Nanobody variants against a putative pre-16S rRNA nuclease

The target is a putative pre-16S rRNA nuclease from Synergistales, possibly a single domain of it.

Target sequence: MKRIIALDLGTVRIGVAVTDPLGTFAQGIECWDAASGWMGKLGELMAQYGTDRLLLGLPRKEDGTEGEMAAKVRETAGRIAKRYPQVQIRFWDERYTSRVAQSAMIEGDLSRRKRKGKVDQIAASLILQNFIDAGGAEGFR

Starting nanobody sequence: QLQLVESGGGLVQAGGSMRLSCAASRNVILNRAGWHRQAPGKQRELVAKIVFVITNYADSVKGRFTISRDNTKNTVYLQMNSLKVEDTAVYYCAALSPKTVEAYWGQGTQVTVSS

A model of the two together, with the target as the first chain:
């Protein structure tokens, strides 16, 4: 199965996750500074994992409607597509994964506030995990 | 290096119960782990997985099988109830390597359900 890369596009930090080759698990792998040149890092990851499949977390309000944060994600998706015309971009709702990420942090990484990027990596991995568990990978061509 | 060791398999009558264990060889938290099975003449299939606290099951085992994890023992379990002859397979434990994003696999344990 072709891998899927997921981004949790925060205003300060970007969490990055990728699937295993069988598409069973998602793993957080990196955290990027949103103000950095991360667009080049995205290209490097796509080459490293041999994939053009990209999932972006979509921050919806609790009632399911989109606000200004979702609009910023869609604008960033447009910039990615312009830079990498081959990329396939899909979106996935973040509401469910935020609460589970908090539970996961309680279980194993209590020192995480001292460790750069772990929360963001876990959040990205849970977005991607929820997507593949829902059968979302079949939506990529 | 991480090794996964399955135990608990064997012969059981249909309708019976069995618990499989998957222990890591080192003190490691198995945040992303699961069980696969391969029946004679069939492809290996996912049976159950656990990602942190989230569990997922194949439709054929829902309501009968339960995956769980004990972090203090670095062990993942598969509780199998109401066993059927078609549950007969070699059961494999898998866990994700966070560094390489590749799965570690156990050697497998045979489960045989007799009628």
């Amino acid at each position: 199965m072709k891998r899927i890369i997921a981004l949790d596009l925060g205003t300060v930090r970007i969490g990055v996750a990728v699937t295993d080759p069988l598409g069973t698990f998602a793993q957080g792998i990196e955290c990027w500074d949103a103000a950095s040149g991360w667009m080049g890092k995205l290209g490097e990851l796509m080459a490293q994992y041999g994939t053009d499949r990209l999932l972006l977390g979509l921050p919806r309000k609790e009632d399911g409607t989109e606000g200004e944060m979702a609009a910023k994600v869609r604008e960033t998706a447009g910039r990615i597509a312009k830079r990498y015309p081959q990329v396939q971009i899909r979106f996935w709702d973040e509401r469910y994964t935020s609460r589970v990420a908090q539970s996961a942090m309680i279980e194993g990484d209590l020192s995480r506030r001292k460790r750069k990027g772990k929360v963001d990596q876990i959040a990205a991995s849970l977005i991607l995990q929820n997507f593949i568990d829902a059968g979302g990978a079949e939506g990529f061509r | 290096q991480l090794q996964l060791v399955e135990s608990g398999g064997g012969l059981v009558q249909a309708g019976g119960s069995m618990r499989l264990s998957c222990a890591a060889s080192r003190n490691v938290i198995l945040n992303r782990a699961g069980w696969h099975r391969q029946a004679p003449g069939k492809q290996r299939e996912l049976v159950a997985k656990i990602v942190f606290v989230i569990t997922n099951y194949a439709d054929s085992v829902k309501g009968r099988f339960t995956i769980s994890r004990d972090n203090t023992k670095n062990t993942v379990y598969l509780q199998m109830n109401s066993l059927k002859v078609e549950d007969t397979a070699v059961y494999y434990c898998a866990a994700l390597s966070p560094k390489t994003v590749e799965a570690y696999w156990g050697q497998g344990t045979q489960v045989t359900v007799s009628s």

Every binding outcome here comes from scoring the interface of a predicted structure, so structures and outcomes alike are computed, not measured.

The first round makes the swap p.Leu96Ser in the binder's CDR3 (numbering is sequential along each chain), and predicted binding is weaker. Leu96 rests against target Phe25 and Gln27. Serine still reaches Phe25 and hydrogen bonds to Gln27, as do the backbones of binder Ser97 and Pro98. However, binder Arg32 loses its own bond to Gln27, and binder Leu46 leaves target Thr24. The new polar contacts apparently do not repay these losses and the smaller nonpolar surface. The starting sequence remains the current lead.

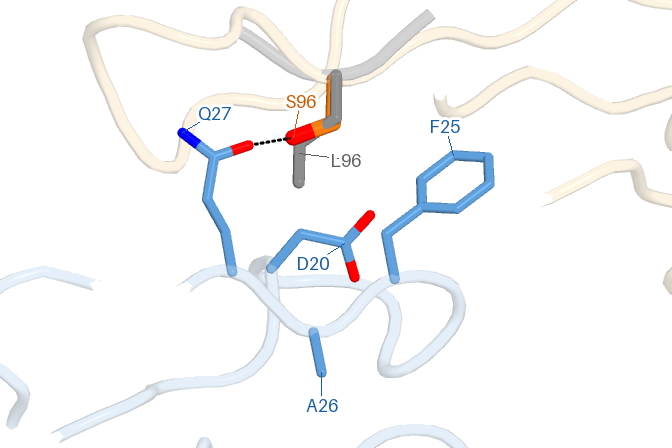
The p.Leu96Ser swap, with the old side chain in gray, the new one in orange, and target Asp20, Phe25, Ala26 and Gln27 in blue. Here and below, any dashes link polar atoms that lie close in one sampled model; the text follows the consensus of the predictions, so the two can differ.

In CDR1, p.Arg32Leu is predicted to destabilize the complex. Arg32 lies along target Phe25 and Gln27 while hydrogen bonding to Gln27, Ser125 and the Ala26 backbone. Leucine preserves the packing but cannot make those bonds, which probably explains the loss. Elsewhere, binder Val53 picks up target Glu107, while binder Leu46 parts from target Thr24.

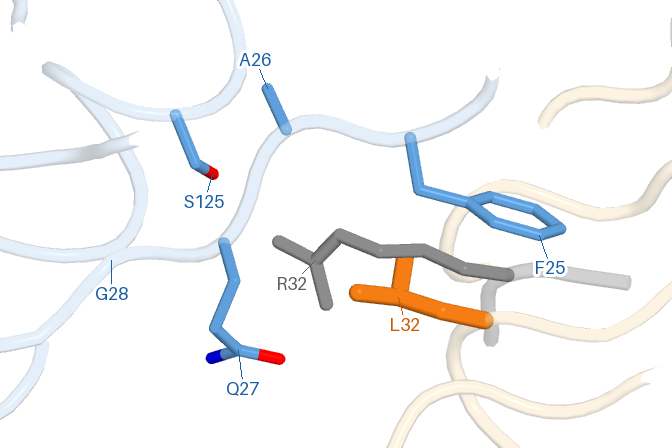
The p.Arg32Leu swap beside target Phe25, Ala26, Gln27 and Ser125.

The CDR3 swap p.Val101Tyr gives a large predicted loss. Binder Val101 fits against target Val18 and Gln27, with its backbone hydrogen bonded to target Arg3. With tyrosine, the binder cannot be placed reliably, so there are no new contacts to read. The ring is plausibly too big for the space valine fills.

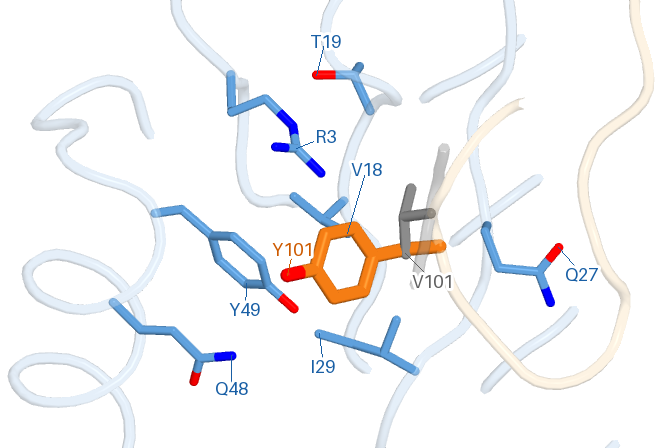
The p.Val101Tyr swap among target Arg3, Val18, Gln27, Ile29 and Tyr49.

Back at binder position 96, p.Leu96Val weakens predicted binding. Valine keeps target Phe25 and touches Asp20, but gives up leucine's contact with Gln27, which now bonds to the backbone of binder Pro98. Nonpolar character alone seems insufficient here, and the longer reach of leucine may matter.

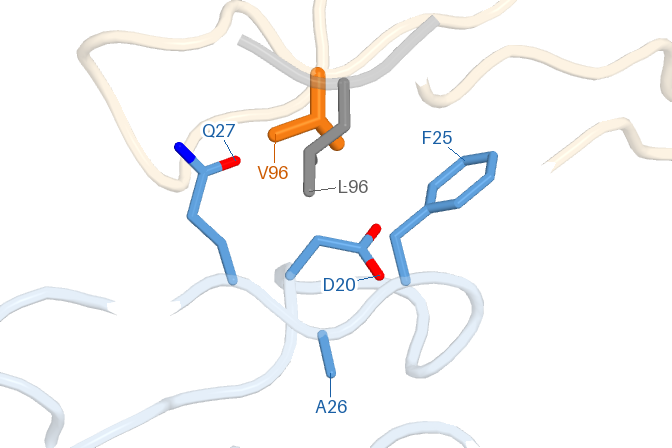
The p.Leu96Val swap with target Asp20, Phe25 and Gln27.

With p.Lys49Phe in CDR2, predicted binding is much weaker. Lys49 forms a salt bridge with target Asp133, donates a hydrogen bond to the Thr24 backbone and leans on Phe25. The variant has no trustworthy modelled arrangement. Phenylalanine offers neither charge nor a side-chain donor, and a rigid ring likely suits this polar spot poorly.

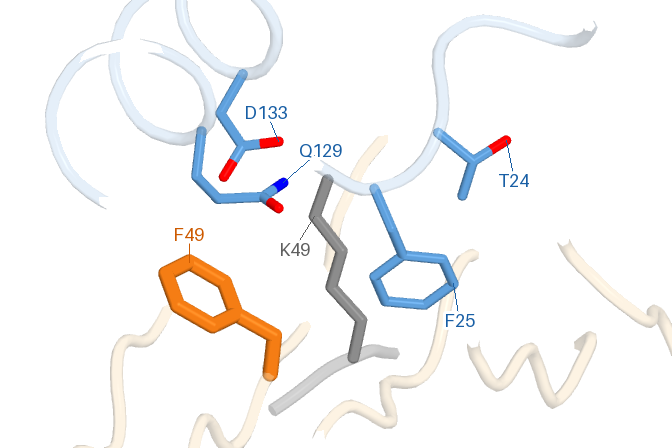
The p.Lys49Phe swap near target Thr24, Phe25, Gln129 and Asp133.

The next round, p.Val101Ala in CDR3, brings a predicted loss. Alanine retains the backbone bond to target Arg3 and the contact with Gln27, but falls short of Val18. A new hydrogen bond from the binder's Pro98 backbone to Gln27 does not make up the difference, suggesting that valine's methyl groups provide useful packing against the target strand.

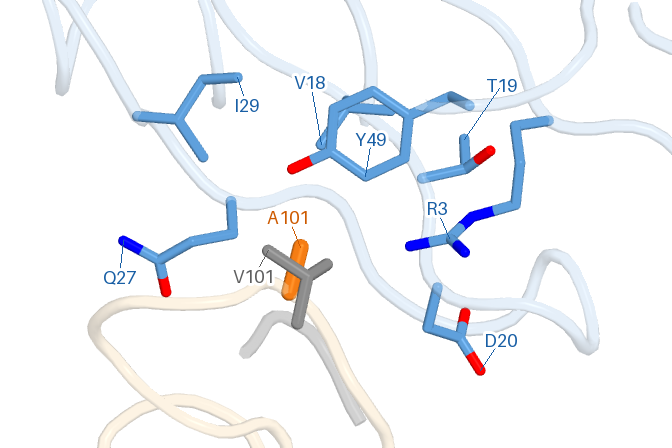
The p.Val101Ala swap facing target Arg3, Val18 and Gln27.

In CDR2, p.Val51Thr is predicted to destabilize the complex. Val51 touches target Phe25 and Gln129, whereas threonine holds only Gln129, and binder Leu46 also loses target Thr24. Since the side chains are nearly the same shape, the likely cost is putting a hydroxyl in place of a methyl beside an aromatic ring.

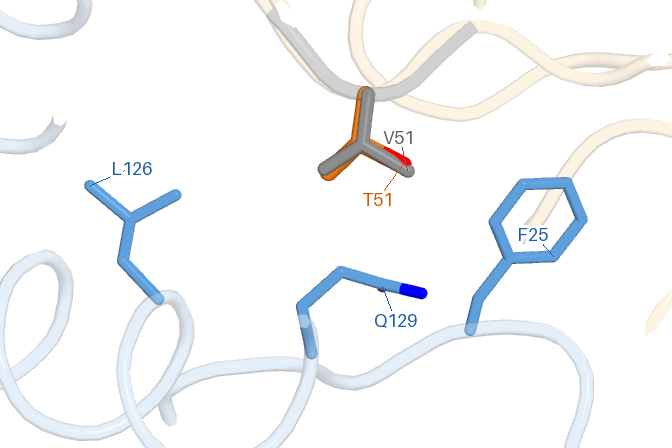
The p.Val51Thr swap alongside target Phe25, Leu126 and Gln129.

Further along CDR2, p.Ile54Glu leaves predicted binding about the same. Isoleucine and glutamate each only graze target Val100. Tolerance of so different a side chain suggests an edge position where a charge can stay in water. The swap is not kept.

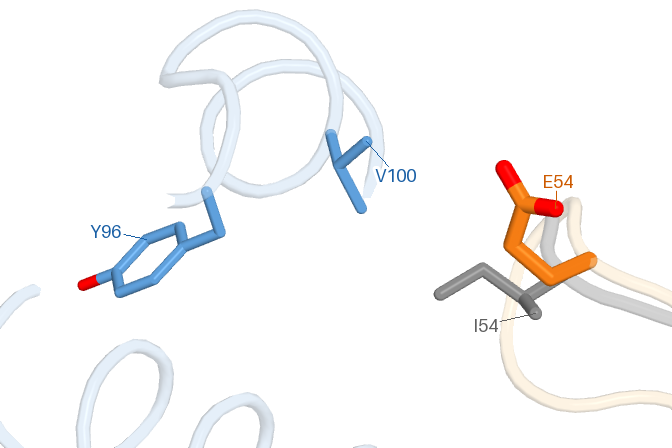
The p.Ile54Glu swap near target Tyr96 and Val100.

The CDR3 swap p.Leu96Tyr produces a large predicted loss. Leucine sits against target Phe25 and Gln27, but the tyrosine variant yields no dependable model of the complex, perhaps because of crowding. Taken with serine and valine, this points to a site that prefers a nonpolar side chain of about leucine's size.

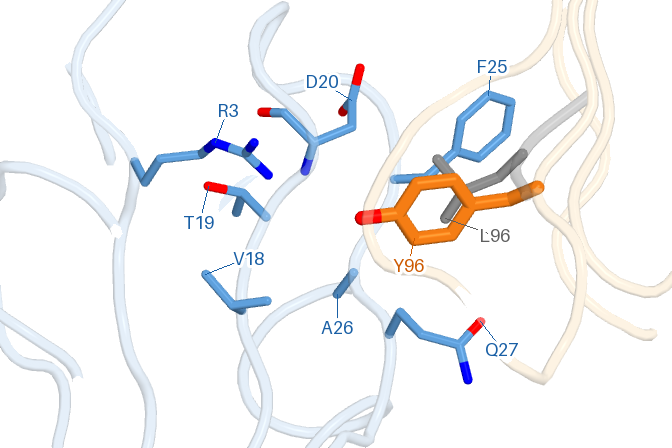
The p.Leu96Tyr swap amid target Val18, Asp20, Phe25 and Gln27.

Predicted binding is essentially unchanged by p.Val101Ile in CDR3. Isoleucine keeps valine's backbone bond to target Arg3 and its contacts with Val18 and Gln27, and also reaches target Ile29. There seems to be room for another carbon, though the added contact brings no clear benefit. Valine stays.

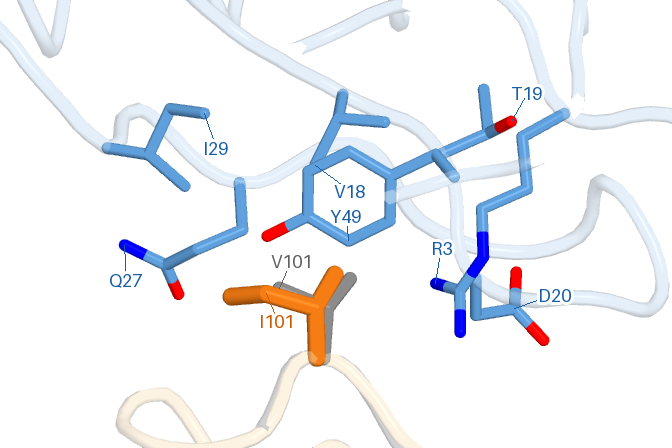
The p.Val101Ile swap with target Arg3, Val18, Gln27 and Ile29.

Returning to CDR2, p.Val51His is predicted to destabilize the complex severely. Valine's seat against target Phe25 and Gln129 gives way to a model too uncertain to interpret. Histidine is both larger and more polar, and together with threonine it suggests that this position needs a compact hydrocarbon side chain.

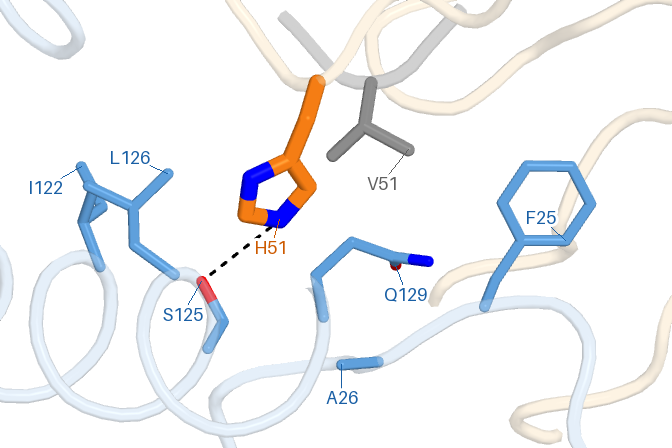
The p.Val51His swap among target Phe25, Ser125, Leu126 and Gln129.

The CDR1 swap p.Ala33Val gives a predicted gain. Both alanine and valine make only glancing contact with target Phe25, so the contacts do not explain it. One possibility is that valine, which favors extended backbones, steadies the segment bearing binder Arg32. This variant becomes the current lead.

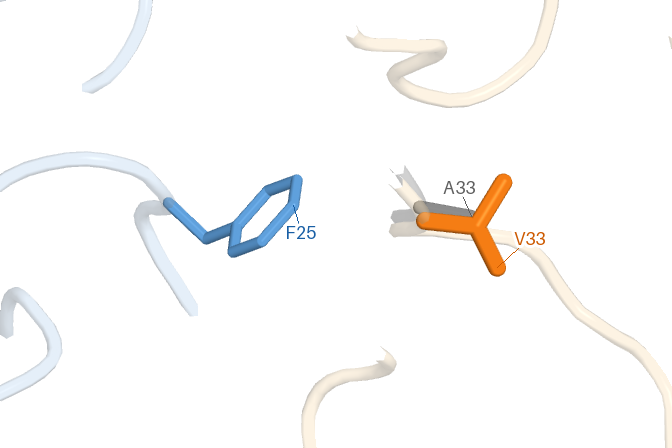
The p.Ala33Val swap next to target Phe25.

On that background, p.Ile29Ser in CDR1 makes no appreciable difference to predicted binding. The binder's Ile29 has no persistent partner on the target, and serine merely brushes target Asp109. A contact between binder Leu96 and target Asp20, probably a marginal one, drops out without evident cost. The current lead keeps isoleucine.

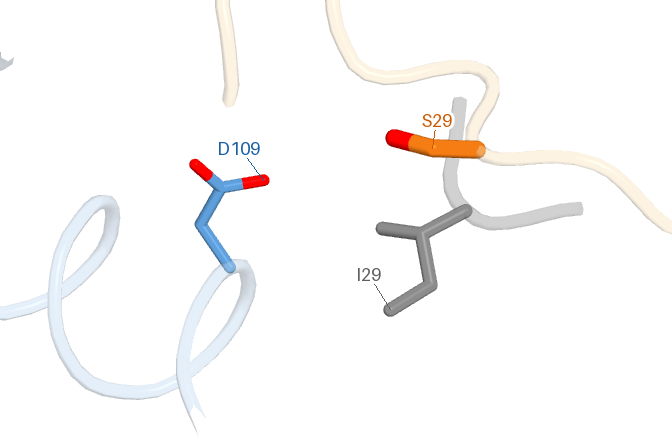
The p.Ile29Ser swap near target Asp109.

With p.Val33Ile in CDR1, predicted binding holds level. Isoleucine skims target Phe25 just as valine does. Both are branched at the beta carbon, which fits the idea that this position supports the binder's local shape, though it does not prove it. Val33 is retained.

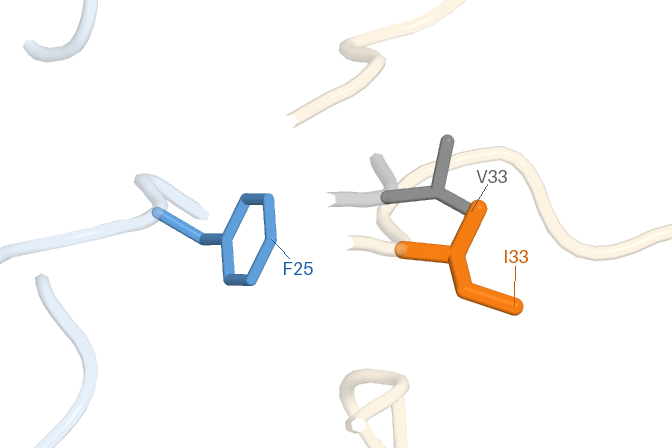
The p.Val33Ile swap beside target Phe25.

Also in CDR1, p.Asn31Asp results in weaker predicted binding. Neither side chain holds a lasting contact with the target, and the only contact lost is between binder Leu46 and target Thr24. The new negative charge could be unfavorable near target Glu107 and Asp109, but Arg112 and Arg113 are nearby on the target too, so the cause is uncertain.

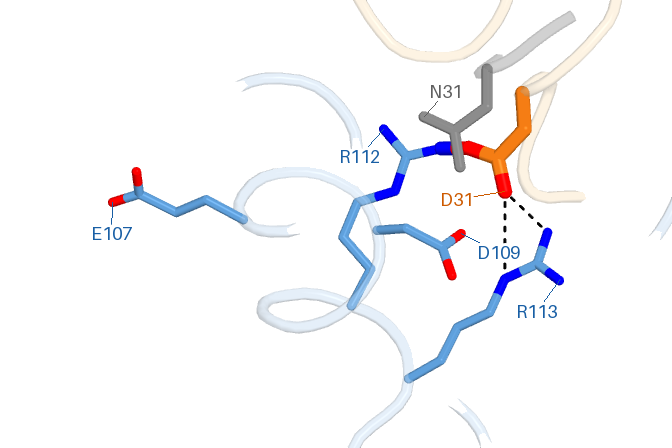
The p.Asn31Asp swap with target Glu107, Asp109, Arg112 and Arg113.

In CDR3, p.Ser97Asn is predicted to stabilize the complex. Neither residue engages the target consistently, and binder Leu96 loses its touch on target Asp20, so the contacts offer no explanation. Asparagine may favor a useful loop conformation. The current lead now carries p.Ala33Val/p.Ser97Asn.

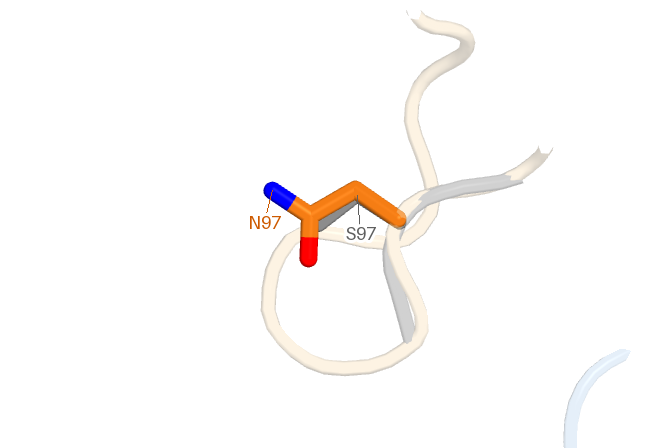
The p.Ser97Asn swap, with no target residue near enough to draw.

The CDR2 swap p.Ile50Leu is neutral for predicted binding. Isoleucine's faint contact with target Phe25 disappears with leucine, while binder Phe52 gains target Asp109 and binder Val53 gains target Ala104. The loop may simply settle into a comparable arrangement. The swap is not carried forward.

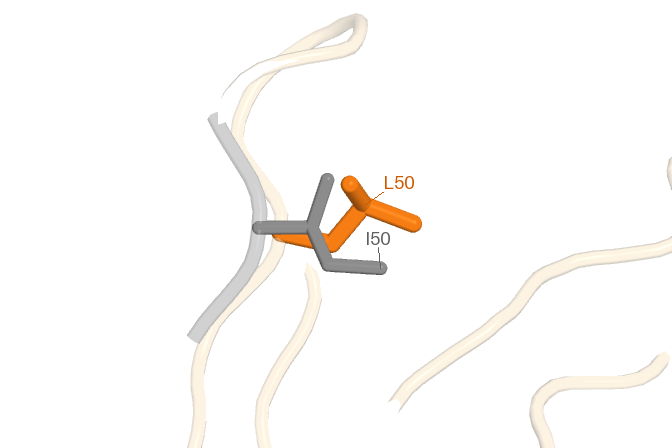
The p.Ile50Leu swap, with no target residue within drawing range.

With p.Ala103Leu in CDR3, predicted binding is stronger. Alanine has no regular contact with the target, whereas leucine extends to target Asp20, Leu22 and Phe25. It likely buries more of a partly hydrophobic loop that binder Leu96 and Trp105 already touch. The swap joins the current lead.

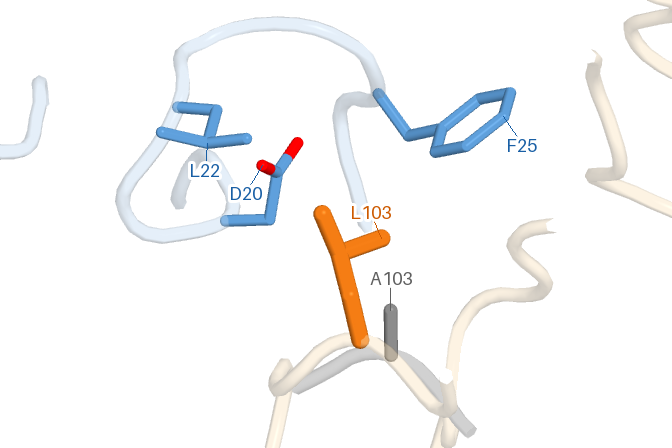
The p.Ala103Leu swap against target Asp20, Leu22 and Phe25.

The best design overall is p.Ala33Val/p.Ser97Asn/p.Ala103Leu. Its predicted binding is much stronger than that of the start, and its interface is modelled with confidence.

Final nanobody sequence: QLQLVESGGGLVQAGGSMRLSCAASRNVILNRVGWHRQAPGKQRELVAKIVFVITNYADSVKGRFTISRDNTKNTVYLQMNSLKVEDTAVYYCAALNPKTVELYWGQGTQVTVSS

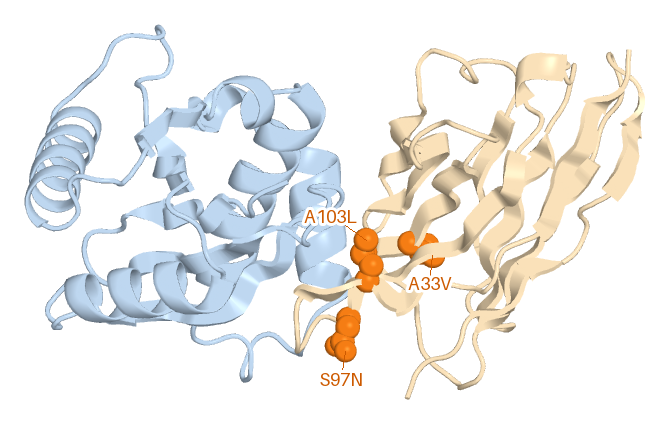
The whole final complex, with the target in pale blue, the binder in pale orange and the side chains that differ from the start as orange spheres.

The predictions favor a binder that surrounds target Phe25 and covers the stretch from Asp20 to Gln27 with well-sized aliphatic side chains. On the binder, that means leucine at 96 and 103, valine at 51, and valine or isoleucine at 101 to reach target Val18. Framework Leu46 and Trp105 add contacts with target Thr24 and Leu22, though neither is varied here.

The favored polar anchors are long, positively charged side chains that both pack and hydrogen bond: binder Arg32 to target Ala26 and Gln27, and binder Lys49 to target Thr24 and Asp133. Binder Glu102 makes a modelled salt bridge with target Arg3, whose contribution is untested. The predictions also prefer valine or isoleucine at binder position 33 and asparagine at 97, possibly for shaping the loops, while positions 29, 50 and 54 tolerate the swaps tried.

The changes to avoid in the binder, by these predictions, are above all rings at 49, 51, 96 or 101, followed by shorter side chains at 96 or 101, a hydroxyl at 51, aspartate at 31 and removal of the hydrogen-bonding group at 32.